# Side-chain chemistry at a mixed helix and strand surface: a nanobody against a DUF1653 domain

The target is the DUF1653 domain-containing protein from Clostridium pasteurianum, and the binder is a nanobody (VHH). The site poses a mixed chemical problem. A helix offers alternating lysines and glutamates, so a charge that suits one residue may offend its neighbor. Beside it lies a greasy, partly aromatic patch, and beyond that come strands and loops carrying tyrosine, arginine and glutamate. A binder has to bury the greasy part without stranding charge around it. The structures and binding effects described here are all model predictions, and experiments might show something different.

Target sequence: MYRYYRHFKGNWYVVRSIGRDTDTIKSKVAYQTLYSNTEKNIKEGDEFYRDYDEFIVETDKEKYPNAEQKYRFMNVEELKKQLGEERVKEMVNNELFGGR

Starting binder sequence: QVQLVESGGGSVQAGGSLRLSCAASGTNIRIDGAGWFRQAPGKEREGVAALPPDLEITYYADSVKGRFTVSLDNAKNTVYLQMNSLKPEDTALYYCAALIRIRLSSTTVKQKVYWGQGTQVTVSA

In silico complex, binder last:
Amino acid sequence: MYRYYRHFKGNWYVVRSIGRDTDTIKSKVAYQTLYSNTEKNIKEGDEFYRDYDEFIVETDKEKYPNAEQKYRFMNVEELKKQLGEERVKEMVNNELFGGR
Amino acid sequence: QVQLVESGGGSVQAGGSLRLSCAASGTNIRIDGAGWFRQAPGKEREGVAALPPDLEITYYADSVKGRFTVSLDNAKNTVYLQMNSLKPEDTALYYCAALIRIRLSSTTVKQKVYWGQGTQVTVSA
Repeated sequence: MYRYYRHFKGNWYVVRSIGRDTDTIKSKVAYQTLYSNTEKNIKEGDEFYRDYDEFIVETDKEKYPNAEQKYRFMNVEELKKQLGEERVKEMVNNELFGGR
Repeated sequence: QVQLVESGGGSVQAGGSLRLSCAASGTNIRIDGAGWFRQAPGKEREGVAALPPDLEITYYADSVKGRFTVSLDNAKNTVYLQMNSLKPEDTALYYCAALIRIRLSSTTVKQKVYWGQGTQVTVSA
């Protein structure tokens, strides 16, 4: 099952799986980028891993006061509940599909 | 290899209708989301309509609401844009973009955004 997430900075990802680290027993999130960024050497489809506890944290509003979303990563349904359907559609259009 | 091929563009009088198609070709693919964009001469590209990744709801730019309808036929891996009550200001090169899921093996799946080459729509007064 694949779910699409927005990072609060406007980058989009797909979550592949959530599994446990055999050494630490901590849950890990495996996710892939839906964008490229040549300055940071990121290619669309690059795979990242992050502790589940770090994936679900709230956005630091003191450091990022203009961030719209409550959590650092939010899926489309969560975003619609917080920000409304029309704002989320605009984000998808401009960030996921926009920009050549 | 995955390709998006747009079709259905052309010339029409104001008030007329056109239906654009965007067909995704490839094996073991699925369209997870799509968007339509347009660019008129001397203007920036603008988003026209989108199907979000969850495919439950649609987005339309204010300028086309009530006139344009985006849809997806999963059986044909084709995204459509039905354009009704066309106006001269709708004249533009129309592009589709699609988020395509590709199953490369039993354990490997990749998603990527693909773009079409564009199809011209011209609306005369």

## The interface at the start

In the starting model, CDR1 residue D32 hydrogen-bonds to target Y4. In CDR2, binder D54 and E56 form salt bridges with target K80, while I57 and Y59 pack along the helix at K80, E85, K89 and N93. In CDR3, binder L99 sits among target Y4, L34 and F97, Q111 meets V14 and R16, and K112 lies against E44.

## CDR3 over the first strand, CDR2 along the helix

Step 1 is the swap R101I, in CDR3. Should the binder carry R101I, its predicted affinity for the target holds steady, so the best design so far is unchanged. Binder R101 packs against target Y2; I101 makes only slight contact with Y4. The arginine's charge has no partner here, which may be why losing it costs little.

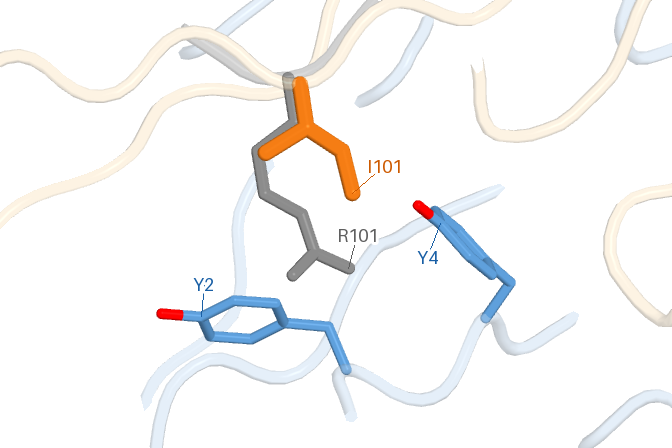
R101I in close-up, with the old side chain gray, the new one orange, and target residues Y2 and Y4 blue. Each close-up shows one of several predicted models, with close polar atoms joined by dashes; the description keeps to bonds found in a majority of the models.

Step 2 is Y59R, in CDR2. Predicted binding change for Y59R: a decrease, so the swap is dropped. Binder Y59 lies on target K89 and N93, whereas the model finds no reliable placement for R59. A likely reason is that arginine gives up the aromatic ring and brings positive charge towards K89.

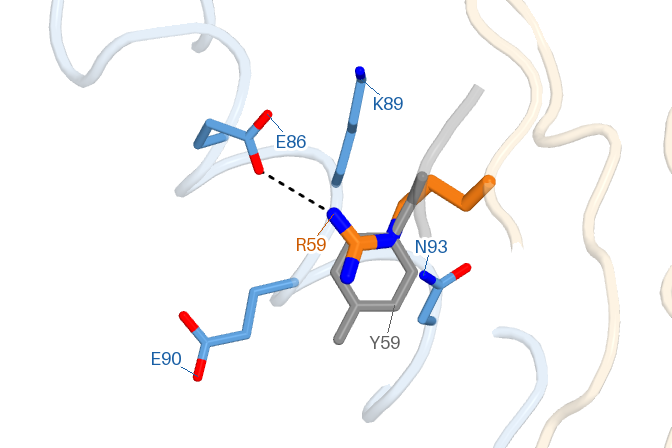
Y59R in close-up, with target residues E86, K89, E90 and N93.

## The small CDR1 position beside F97

Step 3 is G33I, in CDR1. For the G33I variant, the modelled interface with the target binds worse than the best design so far, which stays in place. Binder G33 just grazes target F97, and I33 has no dependable pose. The bulk of isoleucine probably does not fit where glycine has no side chain at all.

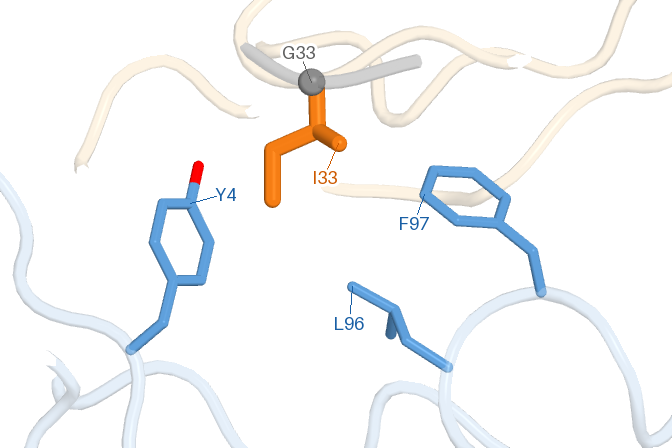
G33I in close-up, with target residues Y4, L96 and F97.

Step 4 pairs G33D with I57L, in CDR2. If both are made, the binder is expected to bind the target worse, and neither is kept. G33 again starts at the edge of F97, and I57 packs on target K80, E85 and K89; neither replacement is placed with confidence. Aspartate adds both size and charge beside a greasy ring, a plausible fault, but the pair cannot be separated.

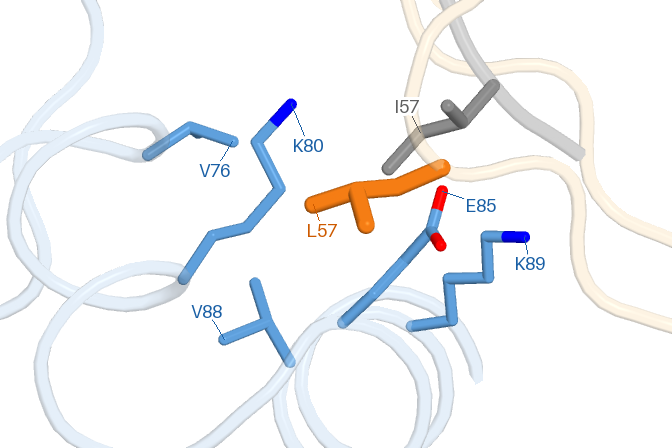
I57L laid onto the earlier design's pose, with target residues V76, K80, E85, V88 and K89.

## Around Y4 and E44

Step 5 combines D32L in CDR1 with T108G and K112E in CDR3. The model suggests that the trio leaves affinity for the target lower than before, and the best design so far stands. Binder D32 hydrogen-bonds to and packs against target Y4, K112 packs on E44, and T108 has no steady contact. None of the new residues has a trustworthy pose. K112E would set negative charge against negative E44, one likely problem among three changes.

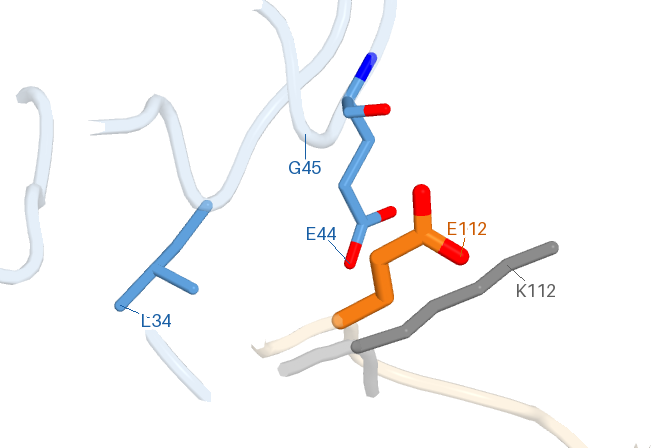
K112E in close-up, with target residues L34, E44 and G45.

Step 6 joins D32N to K110T, in CDR3. Should the binder carry both, its affinity for the target is predicted to hold steady, so neither is carried forward. Binder N32 keeps the hydrogen bond to target Y4, which may explain why the change is tolerated. K110 only brushes R16, and T110 only brushes Q32 and G45. Nearby, Q111 loses its hydrogen bond to R16, while V109 gains a backbone hydrogen bond to Q32.

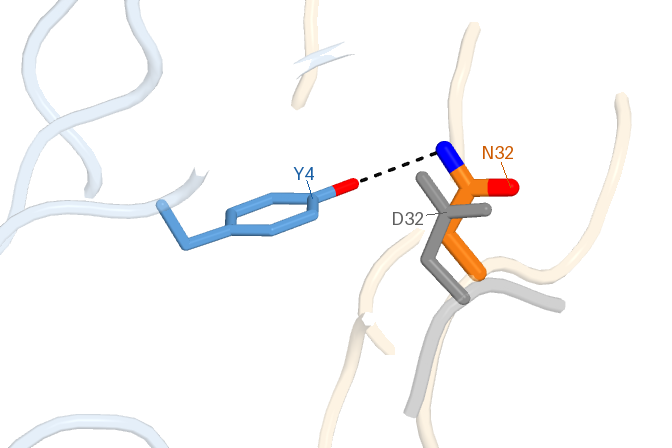
D32N in close-up, with target residue Y4.

## From the charged helix to the tyrosine strand

Step 7 is I57D, in CDR2. Predicted binding change for I57D: none, and the best design so far is kept. Binder I57 packs on target K80, E85 and K89. D57 instead forms a salt bridge with K80 but sits close to E85, which is also negative. The attraction and the repulsion may roughly cancel.

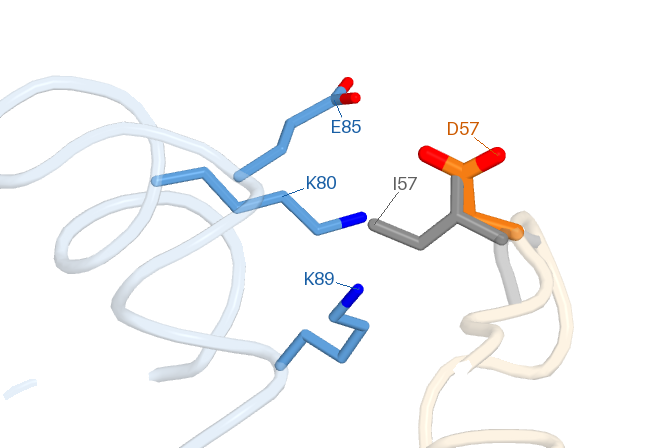
I57D in close-up, with target residues K80, E85 and K89.

Step 8 is Q111H, in CDR3. For the Q111H variant, the interface with the target is predicted to bind better, and it becomes the best design so far. Binder Q111 packs on target V14 and hydrogen-bonds to R16. H111 still covers V14, adds packing on Y2 and hydrogen-bonds to Y4. Histidine is both aromatic and polar, which plausibly suits a surface with two tyrosines.

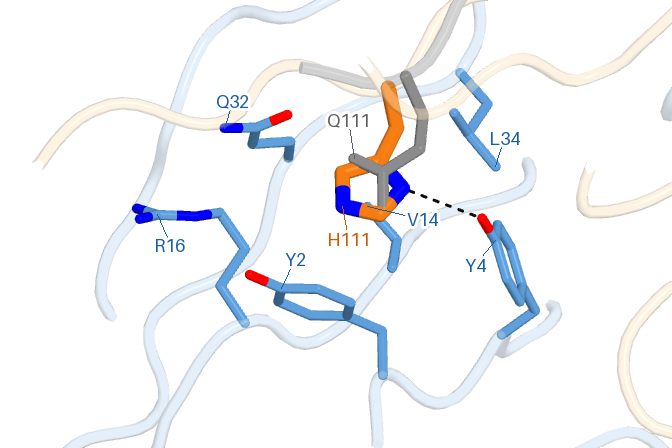
Q111H in close-up, with target residues Y2, Y4, V14, R16, Q32 and L34.

## CDR2 on the helix, CDR3 at E44

Step 9 brings together I57M in CDR2 with V109T and K112Y in CDR3. If all three are made, the binder is expected to bind the target better, and they join the best design so far. Binder I57 packs on target E85 and M57 on K80; V109 has a backbone hydrogen bond to Q32, while T109 packs on R16; residue 112 rests on E44 before and after. Methionine's long, flexible, greasy chain may suit the helix, but no single swap can claim the gain.

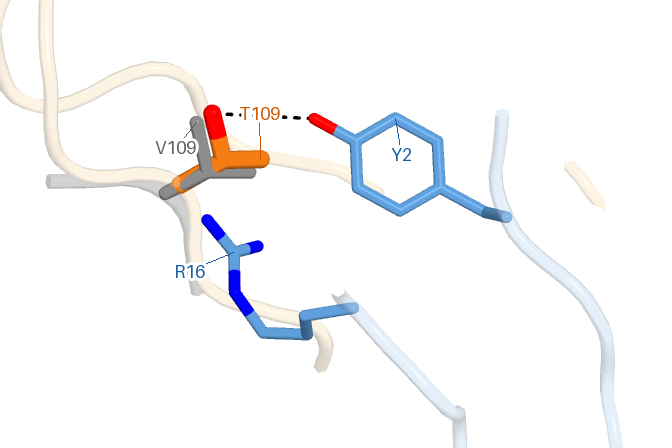
V109T in close-up, with target residues Y2 and R16.

Step 10 pairs L55K with T58L, both in CDR2. The model suggests that they leave affinity for the target lower than before, and they are set aside. Position 55 has no steady target contact with either residue, and L58 gains a backbone hydrogen bond to target K89. Binder D54 also gains a salt bridge with K80. These contacts look favorable, so they do not explain the loss.

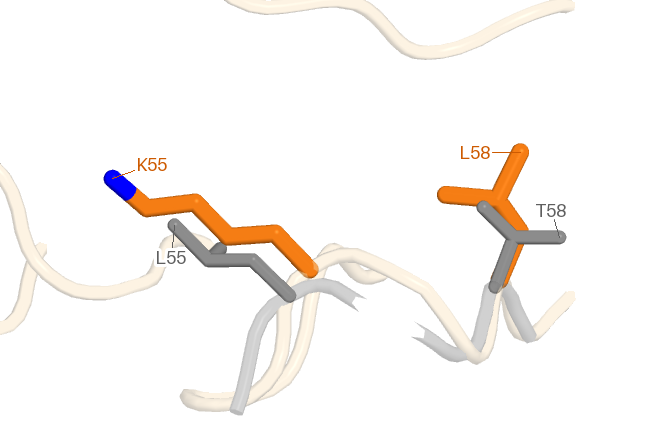
T58L and L55K in close-up, where no target residue is near enough to be drawn.

Step 11 unites P52Y and M57F in CDR2 with Y112E in CDR3. Should the binder carry all three, its affinity for the target is predicted to fall by a large margin, and none is kept. Binder M57 packs on target K80 and Y112 on E44, while P52 has no steady contact; all three replacements lack a reliable pose. As with K112E, glutamate would face E44 with like charge, though the other two swaps may share the blame.

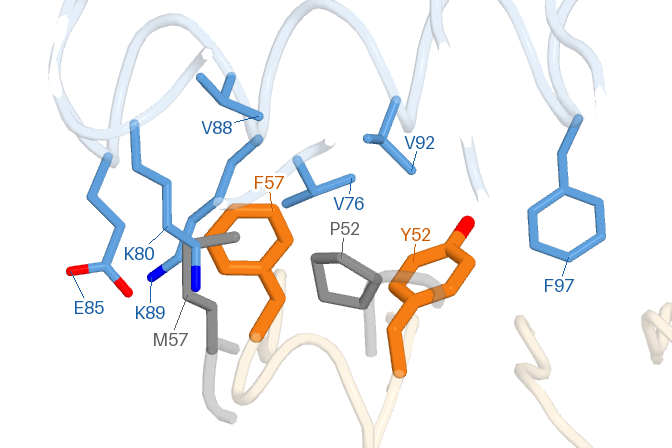
M57F and P52Y in close-up, with target residues V76, K80, E85, V88, K89, V92 and F97.

## The CDR3 turn and the base of CDR2

Step 12 is T107G, in CDR3. Predicted binding change for T107G: an increase, so it enters the best design so far. Binder T107 scarcely meets target R16, and G107 has no steady contact. Elsewhere, D54 gains a salt bridge with K80 and M57 packs on V88, but K110 loses its hydrogen bond to the backbone of G45. With no side chain at 107, any benefit is presumably indirect.

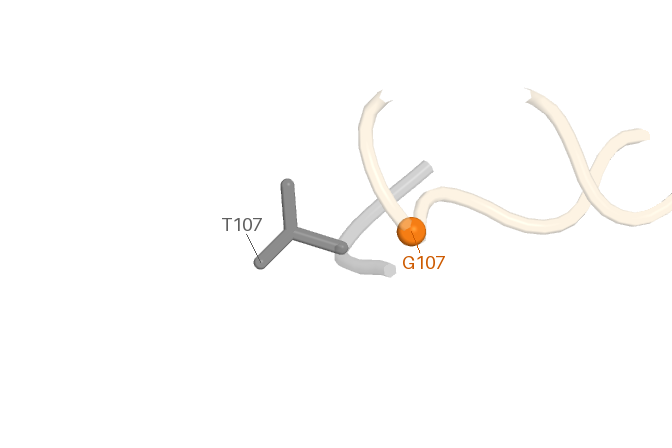
T107G in close-up, where no target residue is near enough to be drawn.

Step 13 pairs L51G with L55K, both in CDR2. For this variant, the modelled interface with the target binds worse, and the best design so far remains. Residue 51 stays at the margin of target F97 either way. K55 comes near K89, another positive charge, without finding an opposite one, which may hurt. Binder D54 also loses its salt bridge with K80, although A50 gains packing on N93 and F97.

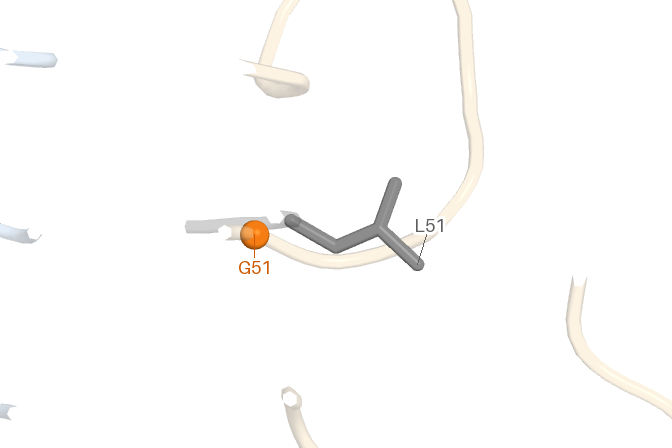
L51G in close-up, where no target residue is near enough to be drawn.

## The greasy patch and its neighbors

Step 14 combines D32L in CDR1, M57F in CDR2 and V113I in CDR3. If all three are made, the binder is expected to bind the target far worse, and they are dropped. L32 loses the hydrogen bond to target Y4, which a leucine side chain cannot make. M57 packs on K80, E85, V88 and K89, but F57 only on K89. I113 keeps the backbone hydrogen bond to E44 while trading packing on F97 and R100 for L96. The separate costs are unknown.

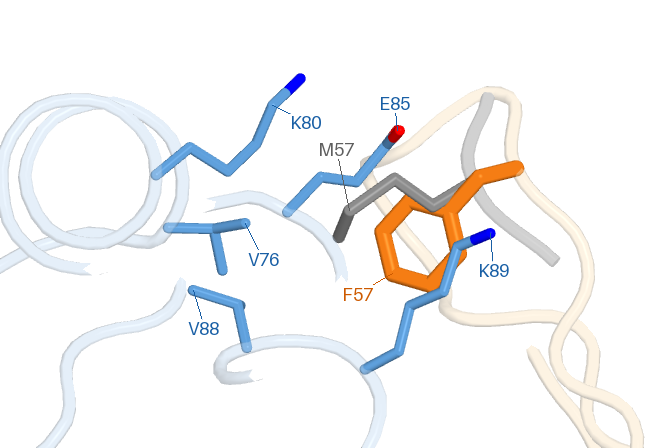
M57F in close-up, with target residues V76, K80, E85, V88 and K89.

Step 15 joins T58Y in CDR2 to L99N in CDR3. The model suggests that the pair leaves affinity for the target much lower than before, so neither is kept. Binder L99 packs among target Y4, L34 and F97, and T58 makes a backbone hydrogen bond to K89. Neither new residue is confidently placed. Polar asparagine is a poor match for that greasy pocket, a likely but unisolated cause.

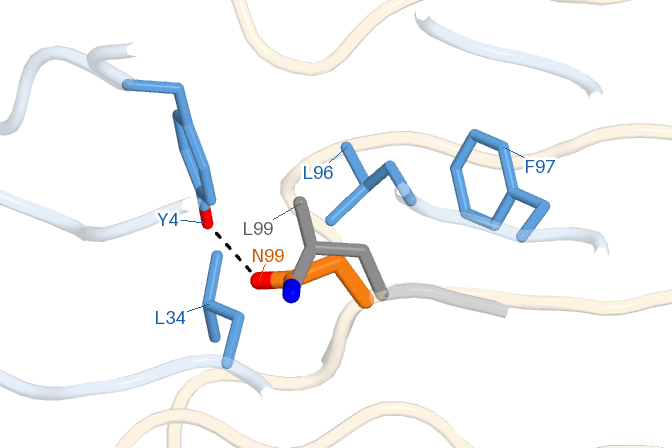
L99N in close-up, with target residues Y4, L34, L96 and F97.

Step 16 pairs A34T in CDR1 with Y114F in CDR3. Should the binder carry both, its affinity for the target is predicted to fall, and the best design so far is unchanged. Residue 34 only skims target F97 before and after, and residue 114 has no steady contact. Binder D54 loses its salt bridge with K80 and M57 its packing on V88, though D54 gains a hydrogen bond to the backbone of Y4. Threonine's extra size and polarity near F97 may contribute.

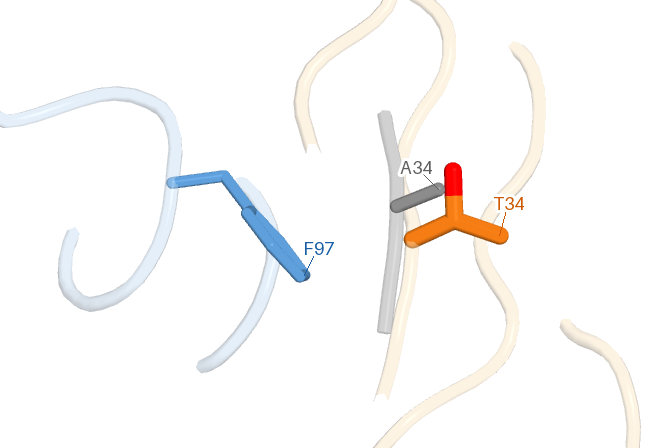
A34T in close-up, with target residue F97.

## CDR2 between F97 and the target's N-terminus

Step 17 brings together P52F and L55K in CDR2 with T108G in CDR3. Predicted binding change for the trio: an increase, and all three enter the best design so far. Binder P52 packs on target V92, while F52 covers Y4, V92 and F97. L55 has no steady contact, but K55 forms a salt bridge with E77, hydrogen-bonds to the backbone of Y2 and packs on Y4 and V76. G108 gives up a faint touch on R16. The larger aromatic surface and the newly paired charge are the likeliest sources, though they arrive together.

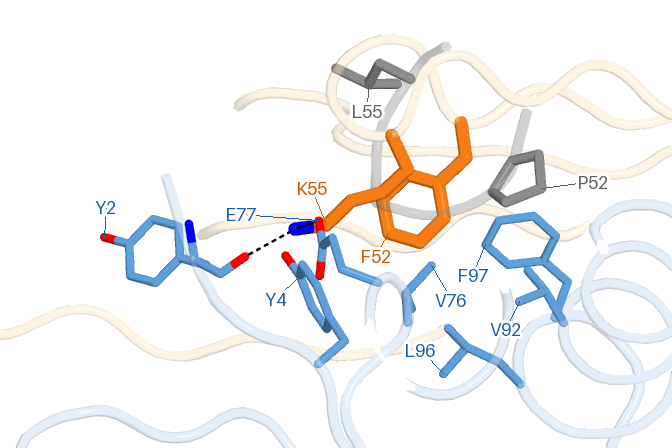
P52F and L55K in close-up, with target residues Y2, Y4, V76, E77, V92, L96 and F97.

Step 18 pairs N28G in CDR1 with L51G in CDR2. For this variant, the interface with the target is predicted to bind better, and both swaps are carried forward. Residue 28 has no steady contact before or after, and G51 just reaches target V92 and F97. Binder F52 and K55 gain packing on M1, and D32 regains its packing on Y4, while F52 gives up F97. The smaller glycine at 51 may let its neighbors settle differently, but the contacts only partly account for the gain.

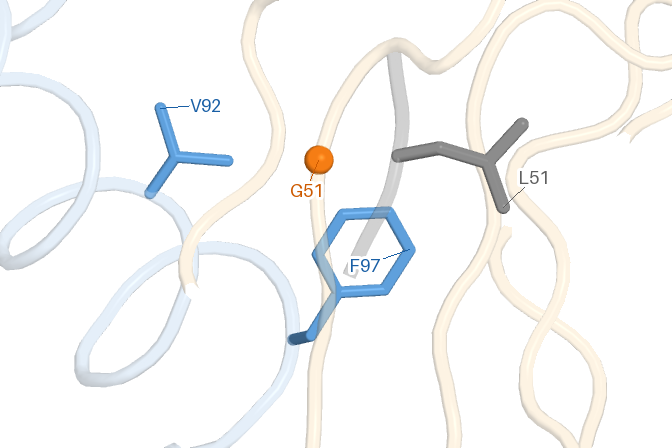
L51G in close-up, with target residues V92 and F97.

## The final complex

The design from step 18 is the best overall, and is predicted to bind far better than the start. It carries N28G, L51G, P52F, L55K, I57M, T107G, T108G, V109T, Q111H and K112Y.

Final binder sequence: QVQLVESGGGSVQAGGSLRLSCAASGTGIRIDGAGWFRQAPGKEREGVAAGFPDKEMTYYADSVKGRFTVSLDNAKNTVYLQMNSLKPEDTALYYCAALIRIRLSSGGTKHYVYWGQGTQVTVSA

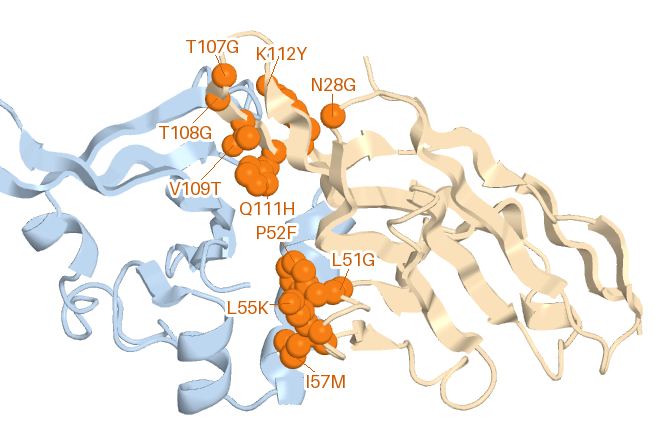
The whole final complex, with the target pale blue, the binder pale orange, and the side chains that differ from the start shown as orange spheres.

## What this target wants from a binder

For the helix, the predictions favor a long, flexible, greasy residue at binder 57, where M57 spans target K80, E85, V88 and K89. Aspartate there is neutral, and leucine and phenylalanine appear only in losing combinations. Position 59 favors tyrosine over arginine.

Around target Y4 and F97, they favor leucine at 99 and a polar residue at 32 that can hydrogen-bond to Y4. Glycine suits 33, where both larger residues lose. F52 adds aromatic cover, but it came with other swaps. K55 depends on its setting: it loses in two combinations and wins in one, and its salt bridge with E77 is absent from the final interface, where it packs on M1.

In CDR3, histidine at 111 is favored on its own evidence, as is glycine at 107, though the latter's reason is unclear. Tyrosine at 112 sits well against E44 in a winning group, while glutamate there appears only in losing ones. Position 101 tolerates either arginine or isoleucine.

The predictions advise against bulk at 33, polarity in the pocket at 99, and negative charge facing E44.